The target is a barstar (barnase inhibitor) domain-containing protein from Actinomycetes, and the sequence used may be just one domain of it. Its binding site is largely helical, with acidic side chains set among aromatic ones and a few arginines nearby.

Target sequence: MIDFTSPGGPWVHEVEQATVNQLLAPIESADGMVTRFDGRRMRTLDALFQEYVREFMLPEYFGWNWPAFDECMTDLEWMPAKRYLTIVDHAGEVLKEDLGELPTYLRQMEDIGRHWSRAFALGPDWGGGEVPYHTVLVRAD

Starting design, an 85-residue minibinder: MSREEKKGLVVKSRLSLWHKNNRLVKPWTGVVDAEDYPTLEEAIEEAKKLIEENIDEALEEAKEEGYKEEDLSIYVSIRLRKKRR

Backbone model:
């Protein structure tokens, strides 16, 4: 059973469509942020970054590369939440036109989740504690 | 910058080291509270010192793991932020 309210890993999950419907039915907490992407709009790296820019309101200084993505997604001070959940529908389409980038995306989302699980490393005044951030990749049936 | 203008202001620094698209070593993040210094400029100077020390440490660790310095990218940011509530 995947517990998206837990800050612990693993932080990237592959699930089938039927499973995600059951997981989303009991959506929790006014303080959580749920973001839902369509993998068919994320077939290139630029398209993937564009979806994140739009949904996470990444700042104008975002540099459109992985280190910049890493910085912004481990910051999110402009969109604070006690929990983050990202759902990617049609996950088989993600980076389909840039397959060499797919391993980096998966590693980045795992590392970002790991970062948030240890936000206390800077003290409670700076991150509010351990924050769950999970990414759910939904496979087509 | 006056005491009131510095209230709640921090200098947030971040360092990450990359080999191609792979992030090496856990990113370093440093926070310097501007209220602990007479001026914002002095708080920024402290953040710079911490960044330099951590760059040296990160490069030494990468060298010990067999990475050549010419194959590495160093990413550093310094940003002024208000403390999160």
């Amino acid at each position: 059973m995947i517990d998206f309210t837990s800050p612990g890993g693993p932080w990237v999950h592959e699930v089938e469509q039927a499973t995600v419907n059951q997981l989303l039915a009991p959506i929790e907490s006014a303080d959580g942020m749920v973001t839902r992407f369509d993998g068919r709009r994320m077939r290139t790296l630029d398209a993937l970054f564009q979806e994140y820019v739009r949904e996470f309101m990444l700042p104008e200084y975002f540099g459109w590369n992985w280190p910049a993505f890493d910085e912004c997604m481990t910051d999110l001070e402009w969109m604070p939440a006690k929990r983050y959940l990202t759902i990617v529908d049609h996950a088989g389409e993600v980076l389909k036109e840039d397959l060499g980038e797919l391993p980096t995306y998966l590693r980045q989302m795992e590392d970002i989740g790991r970062h948030w699980s240890r936000a206390f490393a800077l003290g409670p005044d700076w991150g509010g504690g351990e924050v769950p951030y999970h990414t759910v990749l939904v496979r087509a049936d | 910058m006056s005491r009131e203008e510095k209230k709640g202001l921090v200098v947030k620094s971040r360092l990450s080291l990359w080999h191609k698209n792979n992030r090496l070593v856990k990113p370093w993040t440093g926070v310097v509270d501007a209220e602990d210094y007479p001026t914002l400029e002095e708080a920024i100077e402290e953040a710079k010192k911490l960044i330099e020390e951590n760059i040296d440490e990160a490069l030494e660790e990468a060298k010990e793991e067999g990475y050549k310095e010419e194959d590495l990218s160093i990413y550093v940011s310094i940003r002024l932020r208000k403390k999160r509530r």

Every structure and every verdict on binding here came from computation, not experiment. Each step mutated the binder in the best design so far and was compared with that design.

## Step 1: Lys26

Binder lysine 26, in a loop close to the like charge of target Arg118, was changed to serine. The call for this mutation was that predicted binding went up, and it was carried forward. Serine hydrogen-bonded to Arg118, so a likely repulsion had given way to a favorable polar contact.

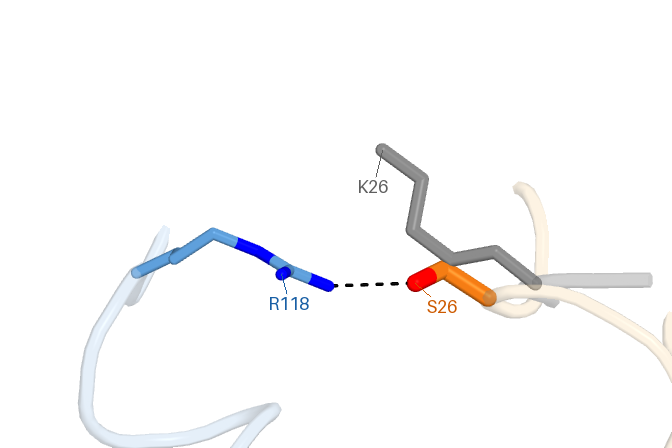
Lysine 26 to serine beside target Arg118, with the old side chain gray, the new one orange and target residues blue. Each close-up shows one of several predicted models, with close polar atoms joined by dashes; the text follows the consensus of the predictions, so the two can differ.

## Step 2: Lys6, Arg14, Arg84

Lysine 6 went to arginine, arginine 14 to tyrosine and arginine 84 to threonine. Lys6 had no steady target contact. Arg14, on the first strand, lay against target Asp70 and Glu71, with a salt bridge to Asp70 and a hydrogen bond to Thr74. Loop residue Arg84 touched the target's Glu77 backbone, Pro80 and Trp126.

With these in place, the binder was predicted to outbind the best design so far, and all three were kept. Tyr14 rested on both acids and hydrogen-bonded to Asp70, while Arg6 and Thr84 made no lasting contact. The ring and hydroxyl plausibly suited this patch, though no mutation was tested alone.

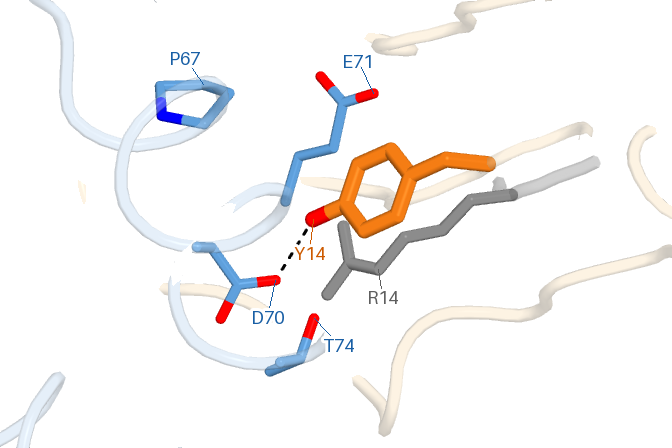
Arginine 14 to tyrosine, with target Pro67, Asp70, Glu71 and Thr74.

## Step 3: Asn21, Arg85

Asparagine 21, in a loop against target Thr104, became tyrosine, and terminal arginine 85, against target Pro80, became alanine. The mutations compromised predicted affinity and were dropped. Tyr21 only grazed target Trp66 and Thr104, and Ala85 lost contact. Either loss of packing could have been responsible.

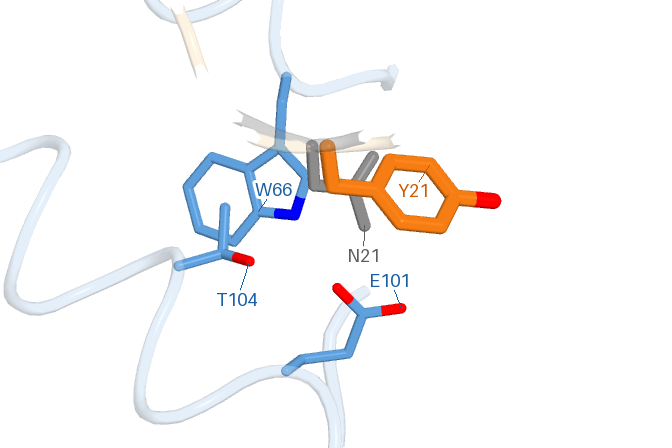
Asparagine 21 to tyrosine, with target Trp66, Glu101 and Thr104.

## Step 4: Tyr14, Arg81, Arg85

Tyrosine 14 went to isoleucine, arginine 81 to tyrosine and arginine 85 to leucine. Tyr14 had covered target Asp70 and Glu71, and Arg85 had touched Pro80. Arg81, on the third strand, formed salt bridges with target Asp75 and Glu77.

The call was that predicted binding fell sharply, and the set was discarded. Ile14 touched only Glu71, Tyr81 merely leaned on Glu77, and Leu85 had no steady partner. Removing polar partners from several target acids probably hurt.

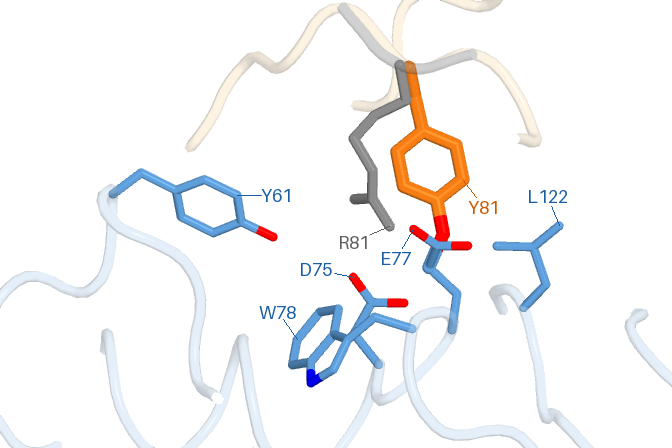
Arginine 81 to tyrosine, with target Tyr61, Asp75, Glu77 and Trp78.

## Step 5: Tyr14, Asn22, Arg81

Tyrosine 14 became lysine, asparagine 22 glutamine and arginine 81 asparagine. Tyr14 and Arg81 had engaged the target's acids, while loop residue Asn22 lay against target Arg107 and hydrogen-bonded to it.

With these in place, the modelled binder fell far short of the best design so far and was set aside. Lys14 traded Asp70 for hydrogen bonds to target Thr74 and the Glu71 backbone. Gln22 kept only the packing, and Asn81 scarcely reached Glu77. Short, neutral asparagine seemed a poor substitute for a cation between two acids.

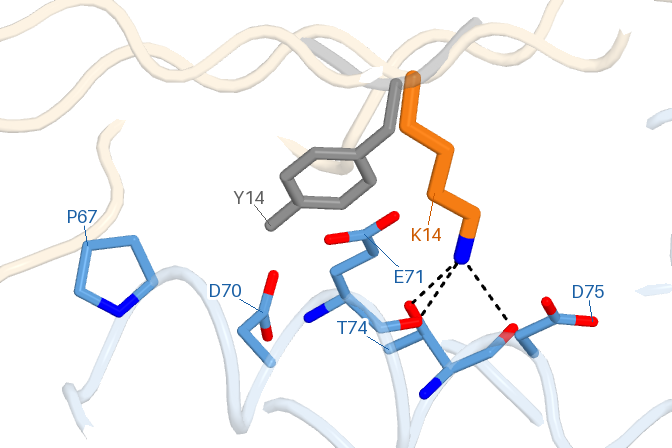
Tyrosine 14 to lysine, with target Asp70, Glu71, Thr74 and Asp75.

## Step 6: Tyr14, Asn22, Arg79

Tyrosine 14 went to lysine, asparagine 22 to tryptophan and arginine 79 to isoleucine. The first two had hydrogen-bonded to target Asp70 and Arg107, respectively. Arg79, on the third strand, rested on target Tyr61 and formed a salt bridge with Glu71.

The mutations severely compromised predicted affinity and were not kept. Lys14 again missed Asp70. Trp22 and Ile79 preserved packing but not the polar bonds, and binder Ser77 lost its hydrogen bond to Glu71. Greasy contact apparently could not replace that network.

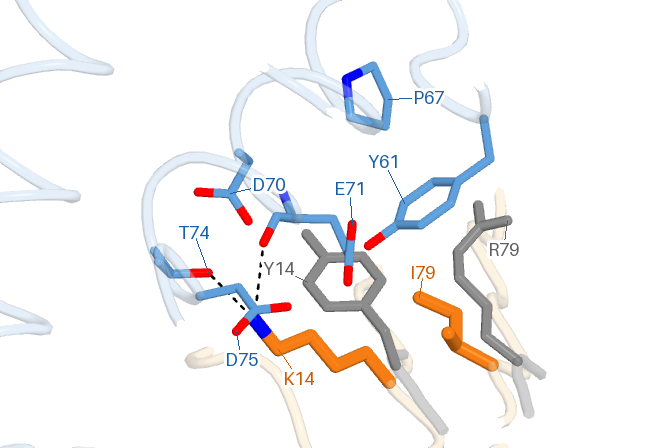
Tyrosine 14 to lysine and arginine 79 to isoleucine, with target Tyr61, Asp70, Glu71 and Thr74.

## Step 7: Tyr14, Asn22, Arg79

Tyrosine 14 became tryptophan, asparagine 22 tyrosine and arginine 79 isoleucine, replacing the same partners of target Asp70, Arg107 and Glu71. The call was that predicted binding went down, so these too were dropped.

All three packed where their predecessors had, but without the hydrogen bonds or salt bridge. The loss was smaller than in step 6, perhaps because a ring at binder position 14 still covered Asp70, although position 22 also differed.

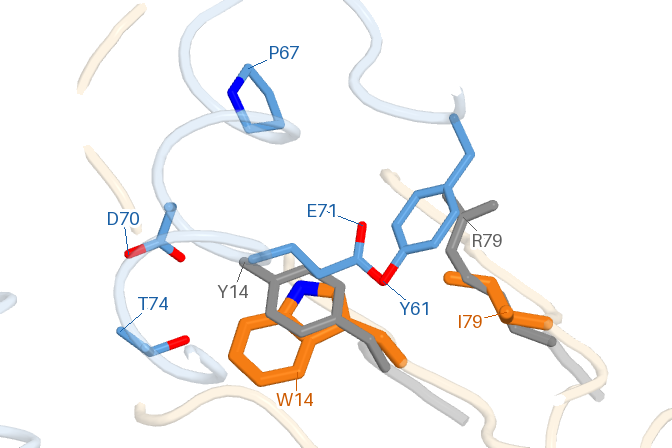
Tyrosine 14 to tryptophan and arginine 79 to isoleucine, with target Tyr61, Asp70 and Glu71.

## Step 8: Asn22

Asparagine 22, which hydrogen-bonded to target Arg107, alone became glutamine. With it in place, the binder was predicted to roughly match the best design so far, which stayed unchanged. Gln22 lay against Arg107 without the hydrogen bond. That bond therefore seemed dispensable, pointing to binder positions 14 and 81 for the loss in step 5.

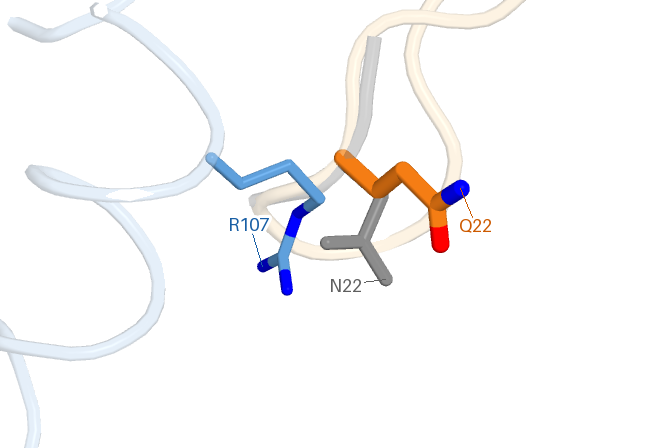
Asparagine 22 to glutamine, with target Arg107.

## Step 9: Tyr14, Tyr75, Arg85

Tyrosine 14 went to tryptophan, tyrosine 75 to phenylalanine and arginine 85 to lysine. Tyr14 had bonded to target Asp70, third-strand Tyr75 sat on target Pro67, and Arg85 touched Pro80.

The mutations lowered predicted affinity and were discarded. Trp14 spread onto Pro67 but lost the Asp70 hydrogen bond, Phe75 stayed on Pro67, and Lys85 made no lasting contact. A larger ring may not have compensated for the missing hydroxyls.

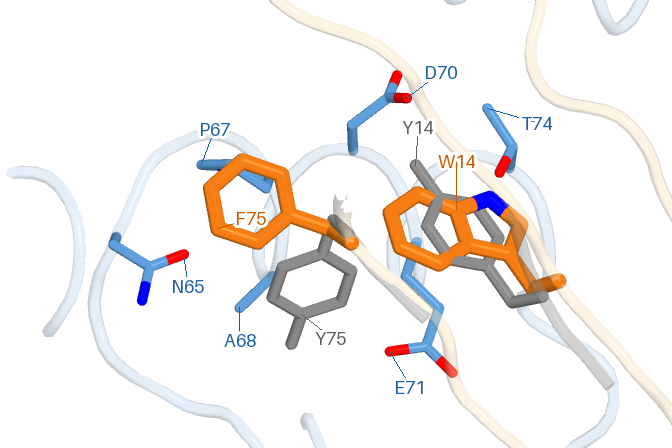
Tyrosine 14 to tryptophan and tyrosine 75 to phenylalanine, with target Pro67, Ala68, Asp70 and Glu71.

## Step 10: Arg81

Arginine 81, paired with target Asp75 and Glu77, became lysine. The call was that predicted binding stayed about flat, and arginine was retained. Lysine kept both salt bridges and hydrogen-bonded to target Tyr61, suggesting that charge and reach mattered more than arginine's particular shape.

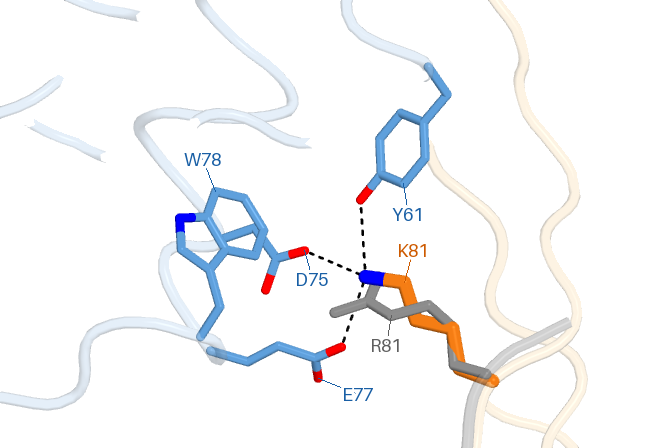
Arginine 81 to lysine, with target Tyr61, Asp75, Glu77 and Trp78.

## Step 11: Val10, Arg23

Valine 10 went to isoleucine and arginine 23 to glutamine. First-strand Val10 had no steady target contact. Loop residue Arg23 lay against target Asp70 and Asp111, forming a salt bridge with the former and a backbone hydrogen bond with the latter.

With both in place, the binder was predicted to outbind the best design so far, and it took over that role. Ile10 stayed out of contact, while Gln23 hydrogen-bonded to target Asp70 and Gln108. Binder Asn21 and Tyr75 gained hydrogen bonds to target Glu101 and Glu71, respectively. The shorter amide may have let its neighbors settle more closely.

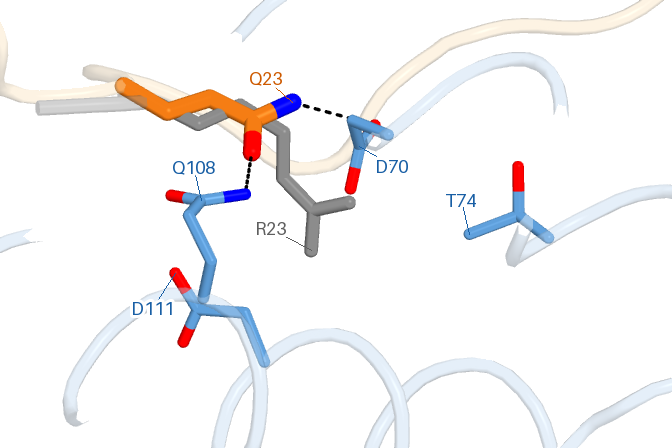
Arginine 23 to glutamine, with target Asp70, Thr74, Gln108 and Asp111.

## Step 12: Gln23, Thr84

Glutamine 23, linking target Asp70 and Gln108, returned to arginine, as did threonine 84, which now rested on target Glu77. The mutations compromised predicted affinity and were dropped.

Arg23 regained its Asp70 salt bridge and Arg84 formed one with target Asp125. However, binder Asn21 lost a backbone hydrogen bond to target Arg107, and binder Tyr75 no longer packed against Glu71. The added charge pairs may have come at the expense of fit.

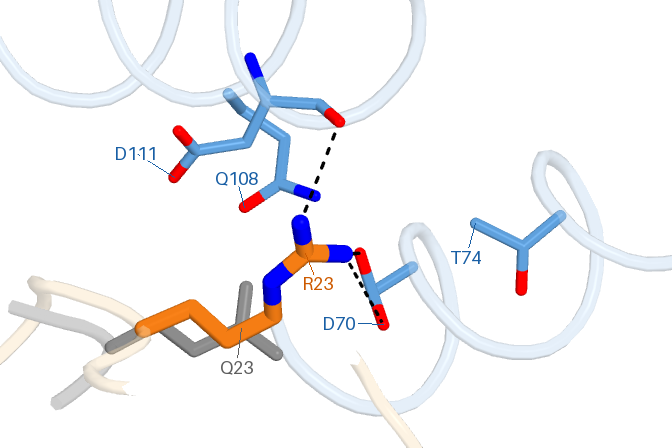
Glutamine 23 to arginine, with target Asp70, Thr74, Gln108 and Asp111.

## Step 13: Ser77, Arg81

Serine 77 became glutamate and arginine 81 leucine. Ser77, on the third strand, had hydrogen-bonded to target Glu71, while Arg81 held target Tyr61, Asp75 and Glu77. The call was that predicted binding dropped steeply, and neither was kept.

The new glutamate pressed against the like charge of Glu71, and Leu81 hardly touched the target. Repulsion and lost salt bridges probably both contributed.

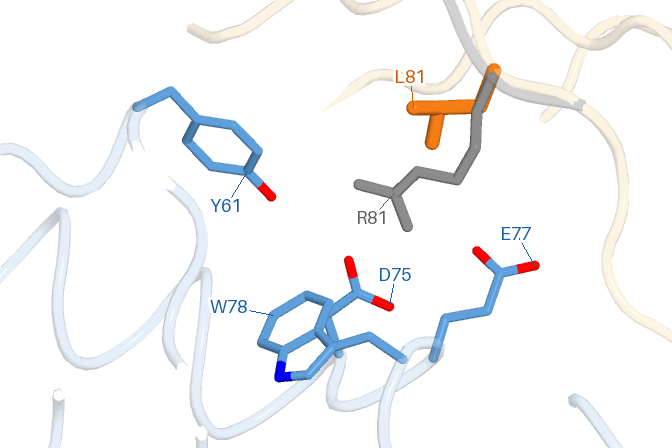
Arginine 81 to leucine, with target Tyr61, Asp75, Glu77 and Trp78.

## Step 14: Ile10, Arg85

Isoleucine 10, out of contact, returned to valine, and arginine 85, now just brushing target Asp125, became lysine. With these in place, the modelled binder about matched the best design so far and did not replace it. Neither new residue held a contact, which suggested that Gln23 had supplied most of the gain in step 11.

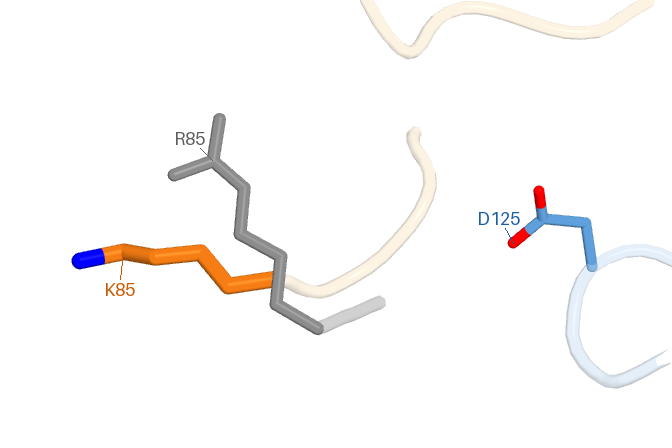
Arginine 85 to lysine, with target Asp125.

## Step 15: Pro27, Arg81

Proline 27, in a loop grazing target Asp70, went to serine, and arginine 81, bound to target Tyr61, Asp75 and Glu77, went to lysine. The mutations largely spared predicted affinity but were not adopted. Ser27 remained peripheral and Lys81 kept all three partners. Binder Asn22 took over the target Glu101 hydrogen bond from Asn21, apparently an even exchange.

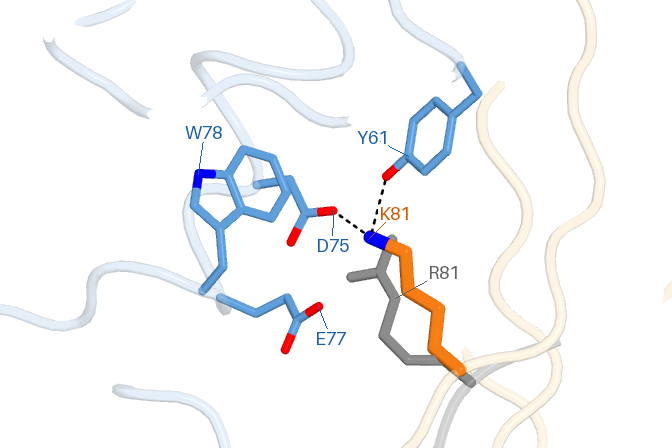
Arginine 81 to lysine, with target Tyr61, Asp75, Glu77 and Trp78.

## Step 16: Tyr14, Asn21, Gln23

Tyrosine 14 became arginine, asparagine 21 aspartate and glutamine 23 arginine. Tyr14 and Gln23 had both hydrogen-bonded to target Asp70, and Asn21 touched target Glu101, Thr104 and Arg107. The call was that predicted binding went far down, and the set was discarded.

Both arginines formed salt bridges with Asp70, but Asp21 sat near the like charge of Glu101, and binder Tyr75 lost target Ala68 and Glu71. Repulsion and crowding around Asp70 were plausible causes.

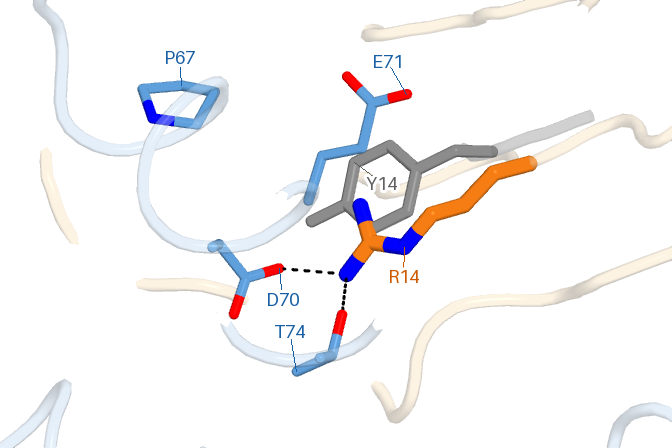
Tyrosine 14 to arginine, with target Pro67, Asp70, Glu71 and Thr74.

## Step 17: Asn21, Gln23, Thr84

Asparagine 21 went to aspartate, glutamine 23 to arginine and threonine 84 to arginine. They had touched, among others, target Glu101, Gln108 and Glu77, respectively. With these in place, the binder was predicted to underperform the best design so far and was dropped.

Asp21 again faced Glu101, Arg23 gave up Gln108, and Arg84 lay on target Glu77 and Pro80. The two arginines had already lowered predicted binding in step 12, so the aspartate's own cost remained unclear.

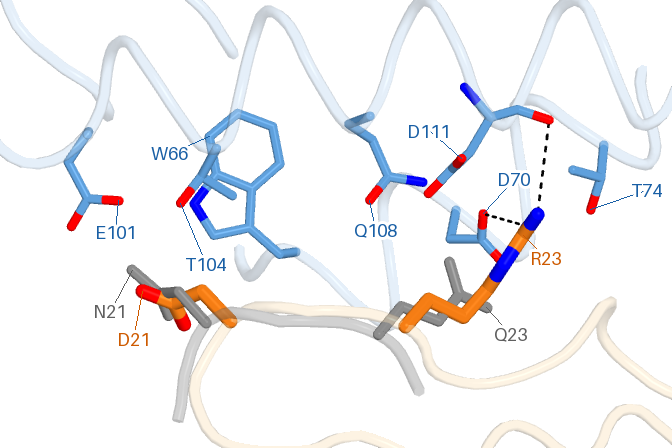
Asparagine 21 to aspartate and glutamine 23 to arginine, with target Asp70, Glu101, Thr104 and Gln108.

## What this target wants

The overall best design came from step 11 and carried Arg6, Ile10, Tyr14, Gln23, Ser26 and Thr84. It was predicted to bind far better than the start, with a confidently modelled interface.

Final design: MSREERKGLIVKSYLSLWHKNNQLVSPWTGVVDAEDYPTLEEAIEEAKKLIEENIDEALEEAKEEGYKEEDLSIYVSIRLRKKTR

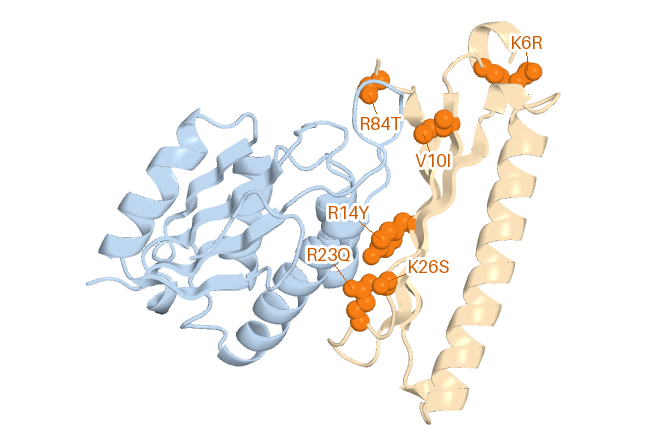
The final complex, with the target pale blue, the binder pale orange and side chains that differ from the start as orange spheres.

The predictions favored long, positive side chains along one acidic stretch: arginine or lysine at binder position 81 for target Asp75 and Glu77, supported by Lys12 at Asp75 and Arg79 at Glu71. Around target Asp70, they favored neutral hydrogen bonders, tyrosine at binder position 14 and glutamine at 23, over arginines. Binder Trp18 and Tyr75 covered the target's Trp66 and Pro67 patch, while binder Ser77 and Asn21 offered small polar groups to target Glu71 and Glu101. Binder positions 10, 22, 27 and 85 tolerated the modest swaps tried.

The predictions argued against lysine at binder position 26, near target Arg118. Designs also fared worse with acids at binder positions 21 or 77, uncharged residues at 79 or 81, or any replacement for Tyr14, although those mutations were only ever tested alongside others.